The starting design was a nanobody that sat with its framework and CDR loops against a largely hydrophobic helix of its target, a polymerase nucleotidyl transferase domain-containing protein from Bacteria candidate phyla.

Target sequence: MTVQDKLKTEKAREIIRGGNLTYVGMFGSFAKGLQNKKSDVDILFNYNKDKKFSLFDMVDIQEQFEELLGRKVDFVPINGIKKEIKEEVLNSVIDIYGQR

Starting nanobody: QVQLVESGGGSVQAGGSLRLSCAASGNTDSLSQMGWFRQGPGKEREGVASINLEDGTPYYTDSVKGRFTISQDNAKNTIYLQMNSLKPEDTAMYFCAGFAPLPDDEDPKSPLFYWGRGTQVTVSS

Co-folded model of the target and the binder:
């Protein structure tokens, strides 16, 4: 299964629901088809601002995605995209769950 | 870049107290949350306490509620963990962690999560 296929599984949906995430997207090398065997998976996310979302939640969710995908994950909030790559990310991101 | 340095670890008898400190340096304005994780012998790393740096809201894992208190000193970019009524089960390496959702303009490869090297806490019966 590809990384994108794994992110669309019910196991991935359980991570998303359990983390109160409102959006998940894939960007970076995997979104562009430029990945190699050592590439990290870049995940863009948003969460429900009306709920508590602690540092525990962020670390735990990142670790759950790493377990699901068998690779390191960069877990990036949508408002934390680095300025120099923001336009490229938003133009190339593959939406997995929810709305931006 | 952000660097996190823990201090205050050590050995103490059960029922005792310790106070951990974590000083942040570098681009500390980028940090939105800080907290403490721990890893005991043969265990996976777990969250202990965290604090939202903007509004001061603390969070605690259930096993430490009522015994541990997290606090911050914004003027010193430092958080503290006051650990009271310590138990042997609290024995662990304690790591300071920080979350910086906005990128460092001067280092575009800077990570979102920063980790200290840890400070050992040992509680003997």
């Amino acid at each position: 299964m590809t990384v994108q296929d794994k992110l669309k599984t019910e196991k991935a949906r359980e991570i998303i629901r359990g983390g109160n995430l409102t959006y998940v997207g894939m960007f970076g090398s995997f979104a562009k088809g430029l990945q190699n065997k050592k590439s990290d998976v870049d995940i863009l996310f948003n969460y429900n601002k009306d709920k508590k979302f602690s540092l525990f939640d962020m670390v735990d969710i990142q670790e759950q995605f790493e377990e699901l995908l068998g690779r390191k994950v960069d877990f990036v909030p949508i408002n934390g995209i680095k300025k120099e790559i923001k336009e490229e990310v938003l133009n190339s991101v593959i939406d997995i769950y929810g709305q931006r | 870049q952000v660097q996190l340095v823990e201090s205050g670890g050590g050995s103490v008898q059960a029922g005792g107290s310790l106070r951990l400190s974590c000083a942040a340096s570098g681009n500390t304005d980028s940090l939105s949350q800080m907290g403490w994780f721990r890893q005991g012998p043969g265990k996976e790393r777990e969250g202990v306490a965290s604090i939202n740096l903007e509004d001061g809201t603390p969070y605690y894992t259930d096993s430490v509620k009522g015994r541990f208190t997290i606090s911050q000193d914004n003027a010193k970019n430092t958080i503290y963990l006051q650990m009271n009524s310590l138990k042997p089960e609290d024995t662990a390496m304690y790591f300071c962690a920080g979350f910086a959702p906005l990128p460092d303009d001067e280092d575009p490869k800077s990570p979102l999560f920063y980790w200290g090297r840890g400070t050992q806490v040992t509680v003997s019966s």

Residues are numbered sequentially along each chain, not by an antibody scheme. All structures and effects on binding were computed, and none was measured in an experiment.

The binder's Phe37, Ser50, Phe113 and Trp115 together covered target Leu55, Phe56, Met58, Val59 and Gln62. Binder Gln33 hydrogen-bonded to the backbone of target Leu55, and binder Arg45 formed a salt bridge with target Glu63. Toward the edges, binder Tyr59 rested on target Lys52 and Ser54, while CDR3 reached target Phe75, Val76, Pro77 and Lys82.

The first candidate, Pro101→Gln + Leu102→Tyr + Leu112→Met, was predicted to improve binding and became the running best. Met112 kept target Val76 but let go of Phe75, which binder Phe113 picked up. Gln101 only grazed the target and Tyr102 made no lasting contact, so the contacts offered little explanation for the gain.

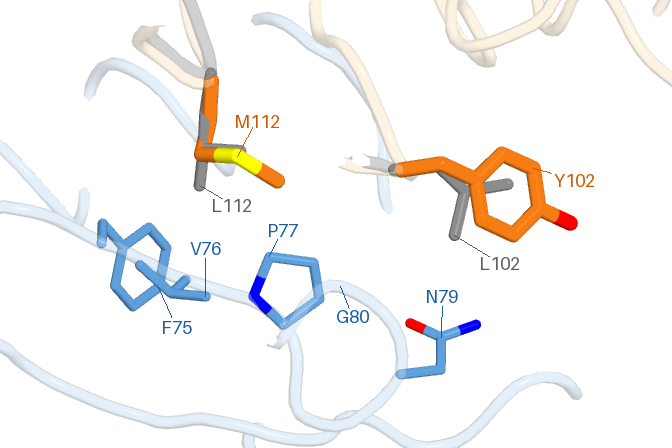
Leu112→Met and Leu102→Tyr with target Phe75, Val76 and Gly80, showing old side chains in gray, new ones in orange and target residues in blue. Each close-up shows one of several predicted models, with close polar atoms joined by dashes; a bond that most other predictions lack is treated as absent in the text.

Gly98→Phe + Asp104→Glu + Asp107→Trp was expected to be a weaker binder than the running best. The longer Glu104 reached target Lys82 for a salt bridge, but neither new aromatic ring found a steady partner, and binder Phe113 lost target Phe75. The added bulk may have disturbed CDR3.

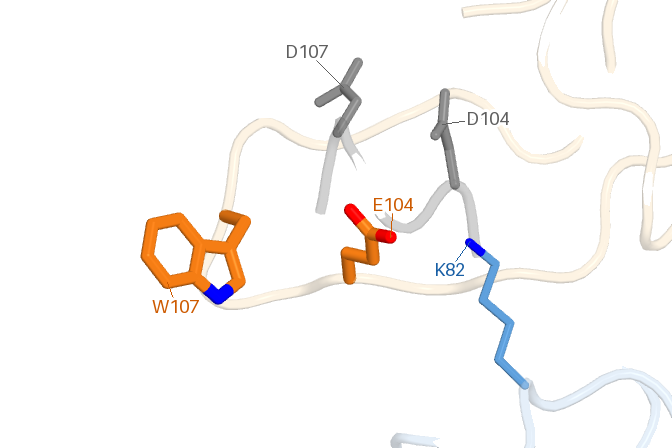
Asp107→Trp and Asp104→Glu with target Lys82, the old binder laid onto the new pose.

Tyr59→Phe + Phe99→Met + Asp104→Asn was predicted to impair binding severely. Phe59 preserved the tyrosine's contacts, while Met99 traded target Pro77 for Leu55 and Asn104 drifted off target Lys82. Binder Gln33 and Phe113 also lost target Met58 and Phe75, respectively, suggesting looser packing beyond the mutated sites.

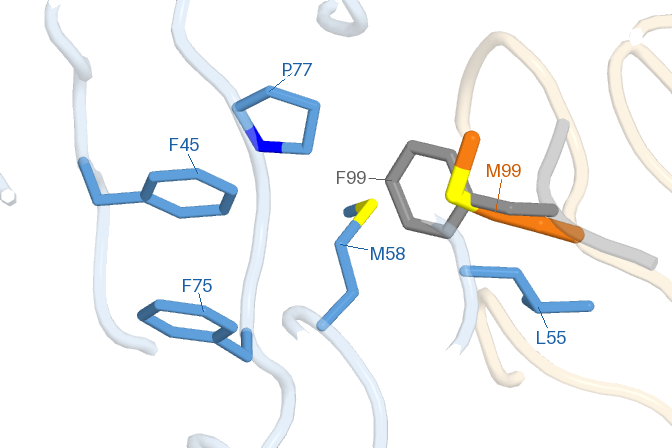
Phe99→Met with target Leu55, Met58 and Pro77.

A weaker binder was expected from Leu53→Ile + Phe99→Ser + Met112→Pro. Position 53 stayed outside the interface. The small Ser99 gave up the ring's packing against target Met58 and Pro77, and Pro112 lost target Val76. Removing both supports with nothing gained in exchange probably explained the decline.

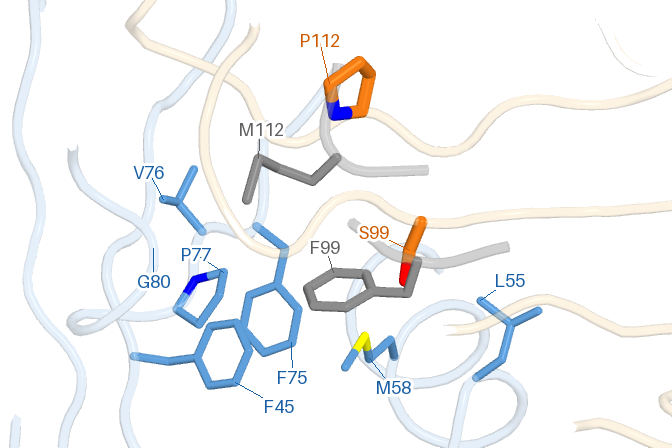
Phe99→Ser and Met112→Pro with target Met58, Val76 and Pro77.

Gly98→Phe + Gln101→Phe + Phe113→Met was predicted to impair binding. The two new rings merely brushed the target. Met113 retained target Leu55 and Val59 but not Met58, Gln62 or Phe75, so thinner coverage of this patch was a plausible cause.

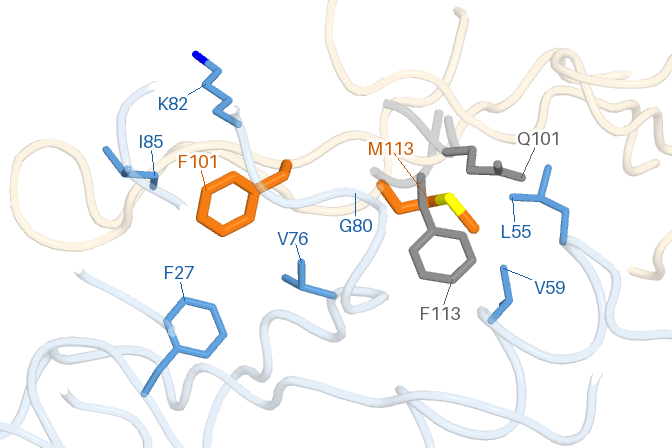
Phe113→Met and Gln101→Phe with target Leu55, Val59, Val76 and Gly80.

With Ser110→Glu + Phe113→Met, the candidate was expected to be a much weaker binder. Met113 shed the same contacts as before, and position 110 had no stable partner as either residue. The contacts did not reveal why this penalty was larger.

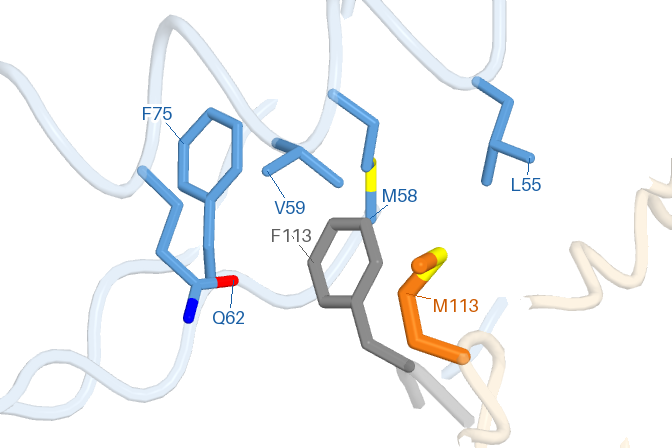
Phe113→Met with target Leu55, Met58, Val59, Gln62 and Phe75.

Met34→Ser + Phe99→Ile + Ser110→Tyr was predicted to impair binding. Ser34 and Tyr110 had little or no contact with the target. Ile99 leaned on target Leu55 instead of Met58 and Pro77, and binder Gln33 and Phe113 lost the same packing as in the Met99 candidate, which may have contributed.

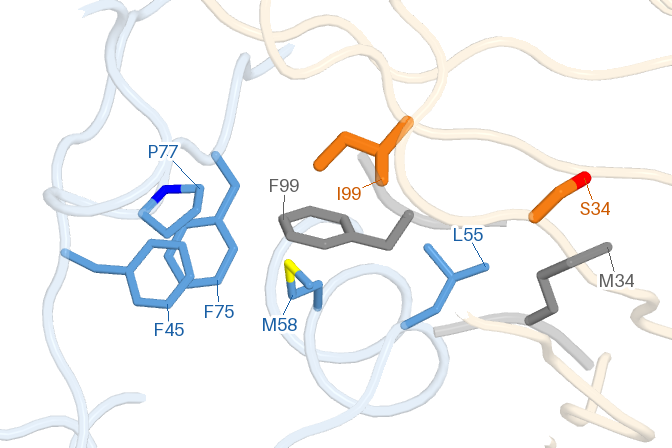
Phe99→Ile and Met34→Ser with target Leu55, Met58 and Pro77.

For Ala97→Arg + Gln101→Ser + Phe113→Leu, the prediction was greatly impaired binding. Arg97 gained a salt bridge with target Glu63 and settled against Val59, which binder Trp115 lost. Leu113 held only target Val59 and Gln62, and Ser101 remained marginal. The new charge pair apparently could not repay the lost hydrophobic packing.

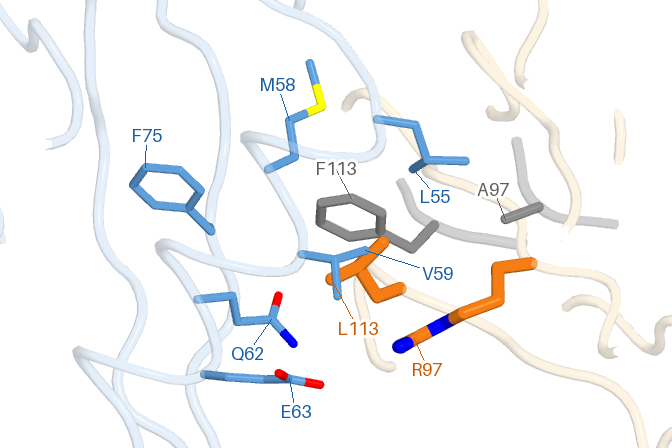
Phe113→Leu and Ala97→Arg with target Val59, Gln62 and Glu63.

Phe99→Ser + Pro103→Ser was expected to be a stronger binder, and both mutations were carried forward. The serines themselves touched the target only lightly, but binder Tyr102 now lay against target Phe27 and Val76 and formed a backbone-to-backbone hydrogen bond with Gly80. Removing a bulky ring and a rigid proline may have let CDR3 settle differently. The earlier Ser99 candidate had shown no such compensation, a reminder that a mutation's effect can depend on its neighbors.

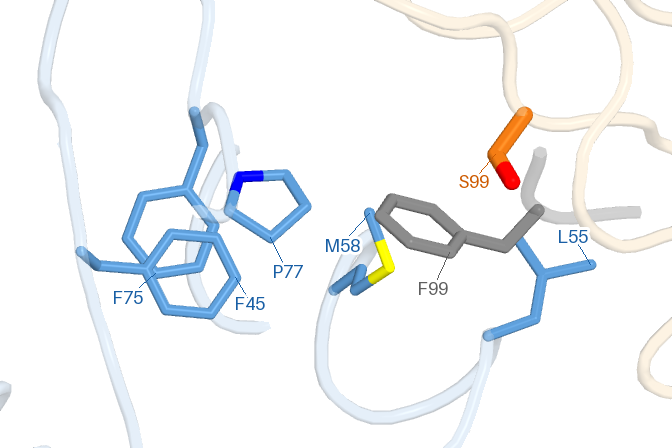
Phe99→Ser with target Leu55, Met58 and Pro77.

Against this new running best, Ser50→Asn + Gln101→His + Tyr102→Trp was predicted to impair binding sharply. His101 hydrogen-bonded to the backbone of target Gly80, and Trp102 to target Asp42. However, position 102 lost its backbone bond with target Lys82, and binder Gln33 lost both its hydrogen bond and its packing with target Leu55. Those anchors seemed to matter more than the additions.

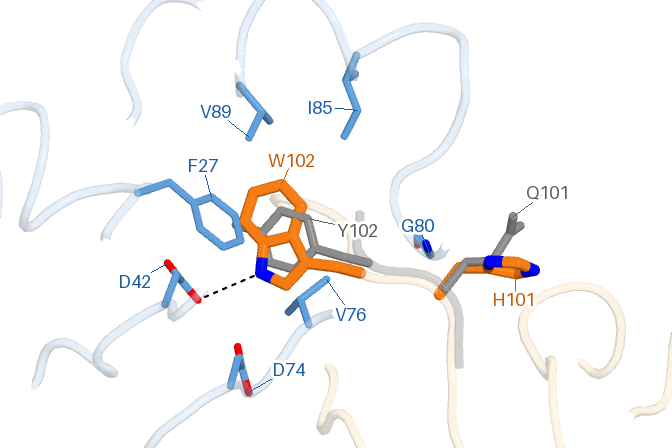
Tyr102→Trp and Gln101→His with target Phe27, Asp42, Val76 and Gly80.

Ser32→Leu + Asn52→Glu left predicted binding essentially unchanged and was not kept. Previously out of contact, the two positions now just skimmed target Gly80 and Phe53, respectively, probably too lightly to matter.

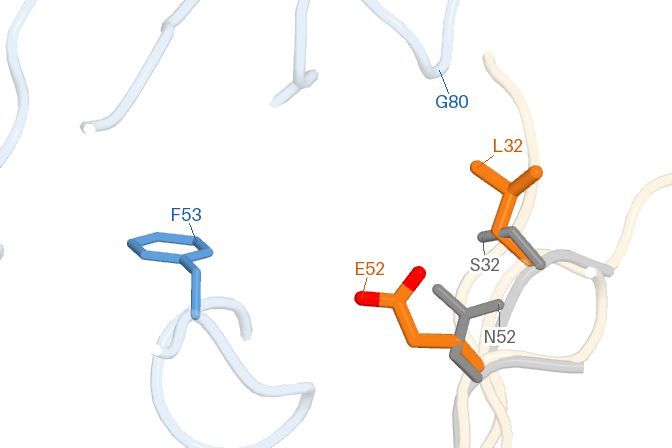
Ser32→Leu and Asn52→Glu with target Phe53 and Gly80.

Gln33→Phe + Tyr102→Ser + Asp105→Trp was expected to be a far weaker binder. Phe33 could not donate the hydrogen bond to target Leu55, and Ser102 lacked the ring that had covered target Phe27 and Val76. Trp105 spread over a broad surface including target Phe27 and Ile85, at the price of a salt bridge with Lys82. That extra surface apparently did not offset the losses.

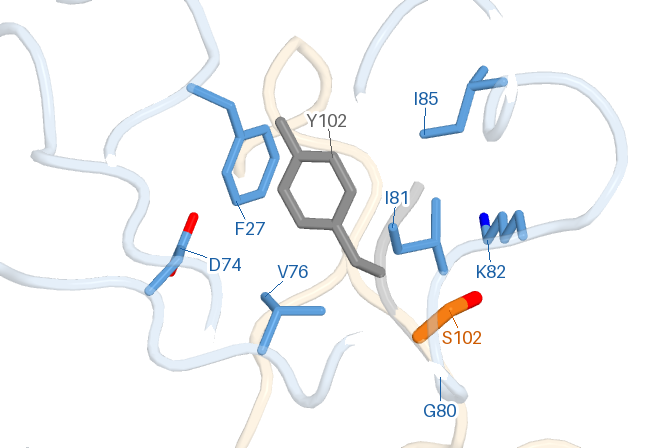
Tyr102→Ser with target Phe27, Val76, Gly80 and Lys82.

Gly35→Asn + Tyr102→Leu + Phe113→Arg was predicted to impair binding greatly. The nanobody adopted a different pose, in which neither Leu102 nor Arg113 held the target. Replacing both aromatic anchors, one with a charge poorly suited to the hydrophobic helix, probably undermined the original arrangement.

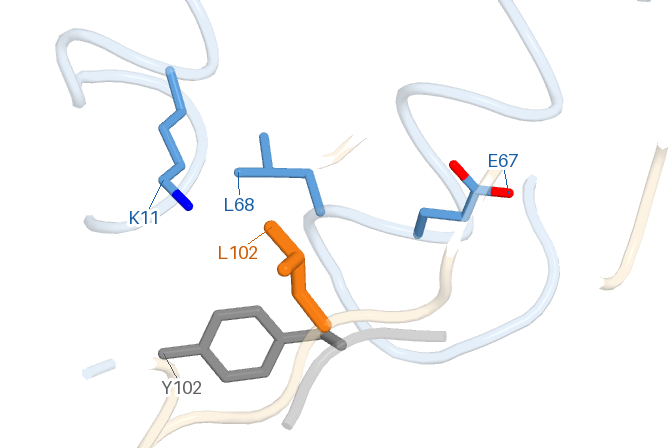
Tyr102→Leu with target Lys11, Glu67 and Leu68, the old binder laid onto the new pose.

Pro111→Arg + Met112→Pro + Phe113→Ile was predicted to improve binding and became the running best. Arg111 brought an unused position into a salt bridge with target Asp74, despite lying near the like-charged Lys72. Pro112 added target Phe75 to its position's contacts with Asp74 and Val76, whereas in the earlier loop proline had found no partner. Ile113 kept only target Met58 and Val59, but binder Tyr102 gained a hydrogen bond to target Asp42. The gains around these acidic residues plausibly outweighed the smaller footprint on the helix.

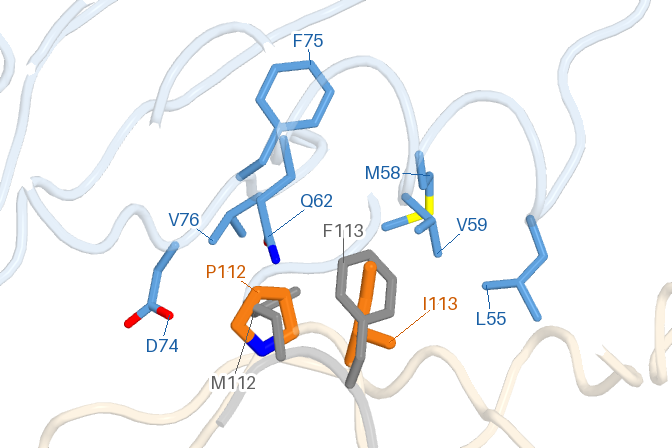
Met112→Pro and Phe113→Ile with target Met58, Val59, Asp74, Phe75 and Val76.

Ser50→Asp + Tyr102→Phe + Glu106→Gln was expected to bind about as well as the running best, which stayed in place. Phe102 lost the hydrogen bonds to target Asp42 and Asp74 but preserved the ring packing and backbone bonds. Asp50 gained a hydrogen bond to the backbone of target Leu55, and Gln106 sat clear of the target. Either the tyrosine hydroxyl mattered little or its loss was compensated.

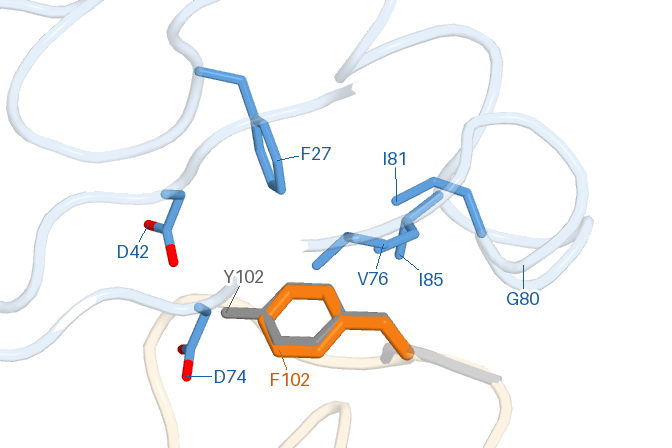
Tyr102→Phe with target Phe27, Asp42, Asp74 and Val76.

A much weaker binder was expected from Ser50→Lys + Pro112→Asn. Asn112 replaced packing against target Asp74 and Phe75 with hydrogen bonds. The long Lys50 reached target Ser54, while binder Tyr59 left Lys52 and Ser54 for target Phe56. Crowding in CDR2 and a more flexible CDR3 were both possible causes.

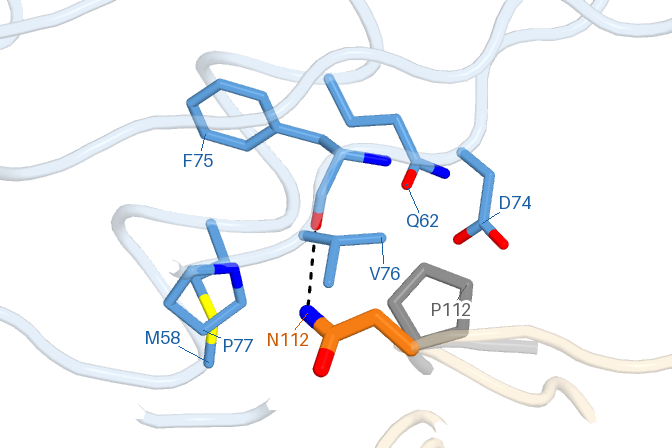
Pro112→Asn with target Asp74, Phe75 and Val76.

Ser50→Leu + Ala100→Thr + Ile113→Val was predicted to impair binding severely. Leu50 added contact with target Leu55, Thr100 found no partner, and the shorter Val113 exchanged target Val59 for Leu55. Binder Tyr59 lost target Ser54, Ser99 lost target Met58, and Tyr102 lost its bond to target Asp42, suggesting a poorer fit across the interface.

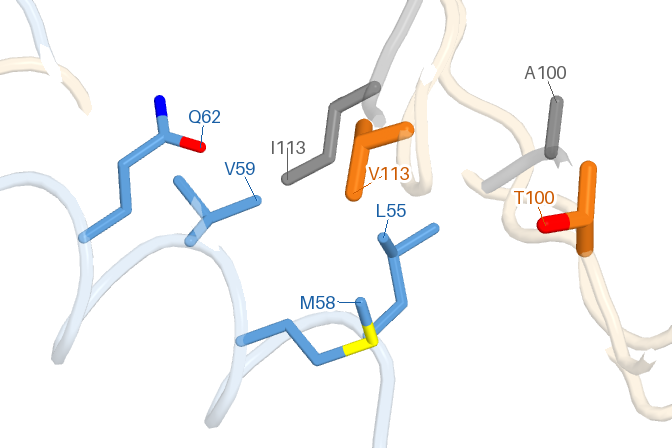
Ile113→Val and Ala100→Thr with target Leu55, Met58 and Val59.

Gln33→Leu + Ser50→Asn + Ile113→Met was expected to be a far weaker binder. Asn50 and Met113 both reached target Leu55, but the nonpolar Leu33 could not hydrogen-bond to its backbone, and binder Pro112 slipped off target Phe75. Losing the Gln33 bond again accompanied a large decline, although no candidate isolated it.

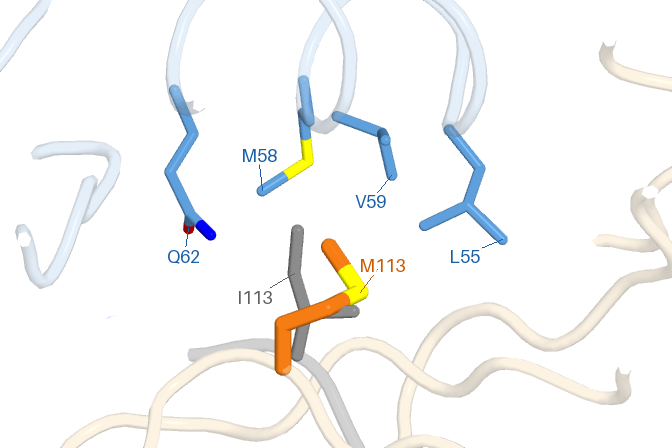
Ile113→Met with target Leu55, Met58 and Val59.

Gly98→Ser + Ser103→Thr + Pro112→Arg was predicted to impair binding. Ser98 remained peripheral, Thr103 eased away from target Lys82, and Arg112 retained only target Val76. Binder Tyr102 also lost its bond to target Asp42 and its packing against Asp74, consistent with proline having helped shape this version of the loop.

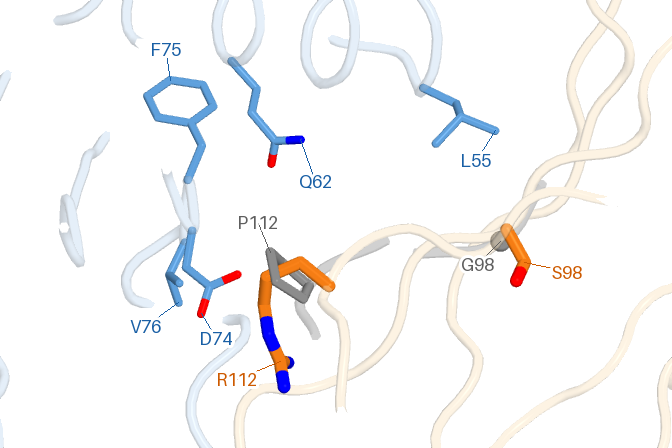
Pro112→Arg and Gly98→Ser with target Leu55, Asp74, Phe75 and Val76.

The best design overall therefore carried Phe99→Ser + Pro101→Gln + Leu102→Tyr + Pro103→Ser + Pro111→Arg + Leu112→Pro + Phe113→Ile, all in CDR3. It was expected to be a much stronger binder than the starting design, and its interface was modeled with confidence.

Final nanobody: QVQLVESGGGSVQAGGSLRLSCAASGNTDSLSQMGWFRQGPGKEREGVASINLEDGTPYYTDSVKGRFTISQDNAKNTIYLQMNSLKPEDTAMYFCAGSAQYSDDEDPKSRPIYWGRGTQVTVSS

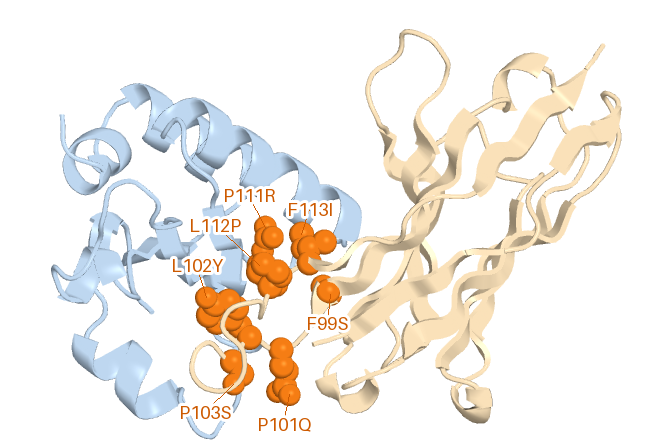
The final complex, with the target in pale blue, the binder in pale orange and the side chains that differ from the start as orange spheres.

The predictions favored a binder that held two neighboring regions of this target. On the helix bearing Leu55, Phe56, Met58 and Val59, that meant hydrophobic cover from binder Phe37, Ile113 and Trp115. Around them, binder Gln33 supplied a hydrogen bond to the target backbone, Arg45 paired with target Glu63, and Tyr59 covered the adjoining loop. Position 50 did best with serine or aspartate.

On the target's nearby strands and loops, the predictions favored a tyrosine or phenylalanine at binder position 102, with its ring against target Phe27 and Val76 and its backbone bonded to Gly80 and Lys82. Small serines at binder positions 99 and 103 accompanied that fit, and Arg111 and Pro112 added charge pairing and compact packing around target Asp74.

The predictions disfavored candidates with a nonpolar replacement for Gln33; asparagine, lysine or leucine at 50; serine, leucine or tryptophan in place of an engaged Tyr102; or methionine, leucine, valine or arginine at 113. Because mutations always came in groups, these preferences remained inferences. In general, a new salt bridge or a larger side chain did not improve predicted binding unless the surrounding fit held together.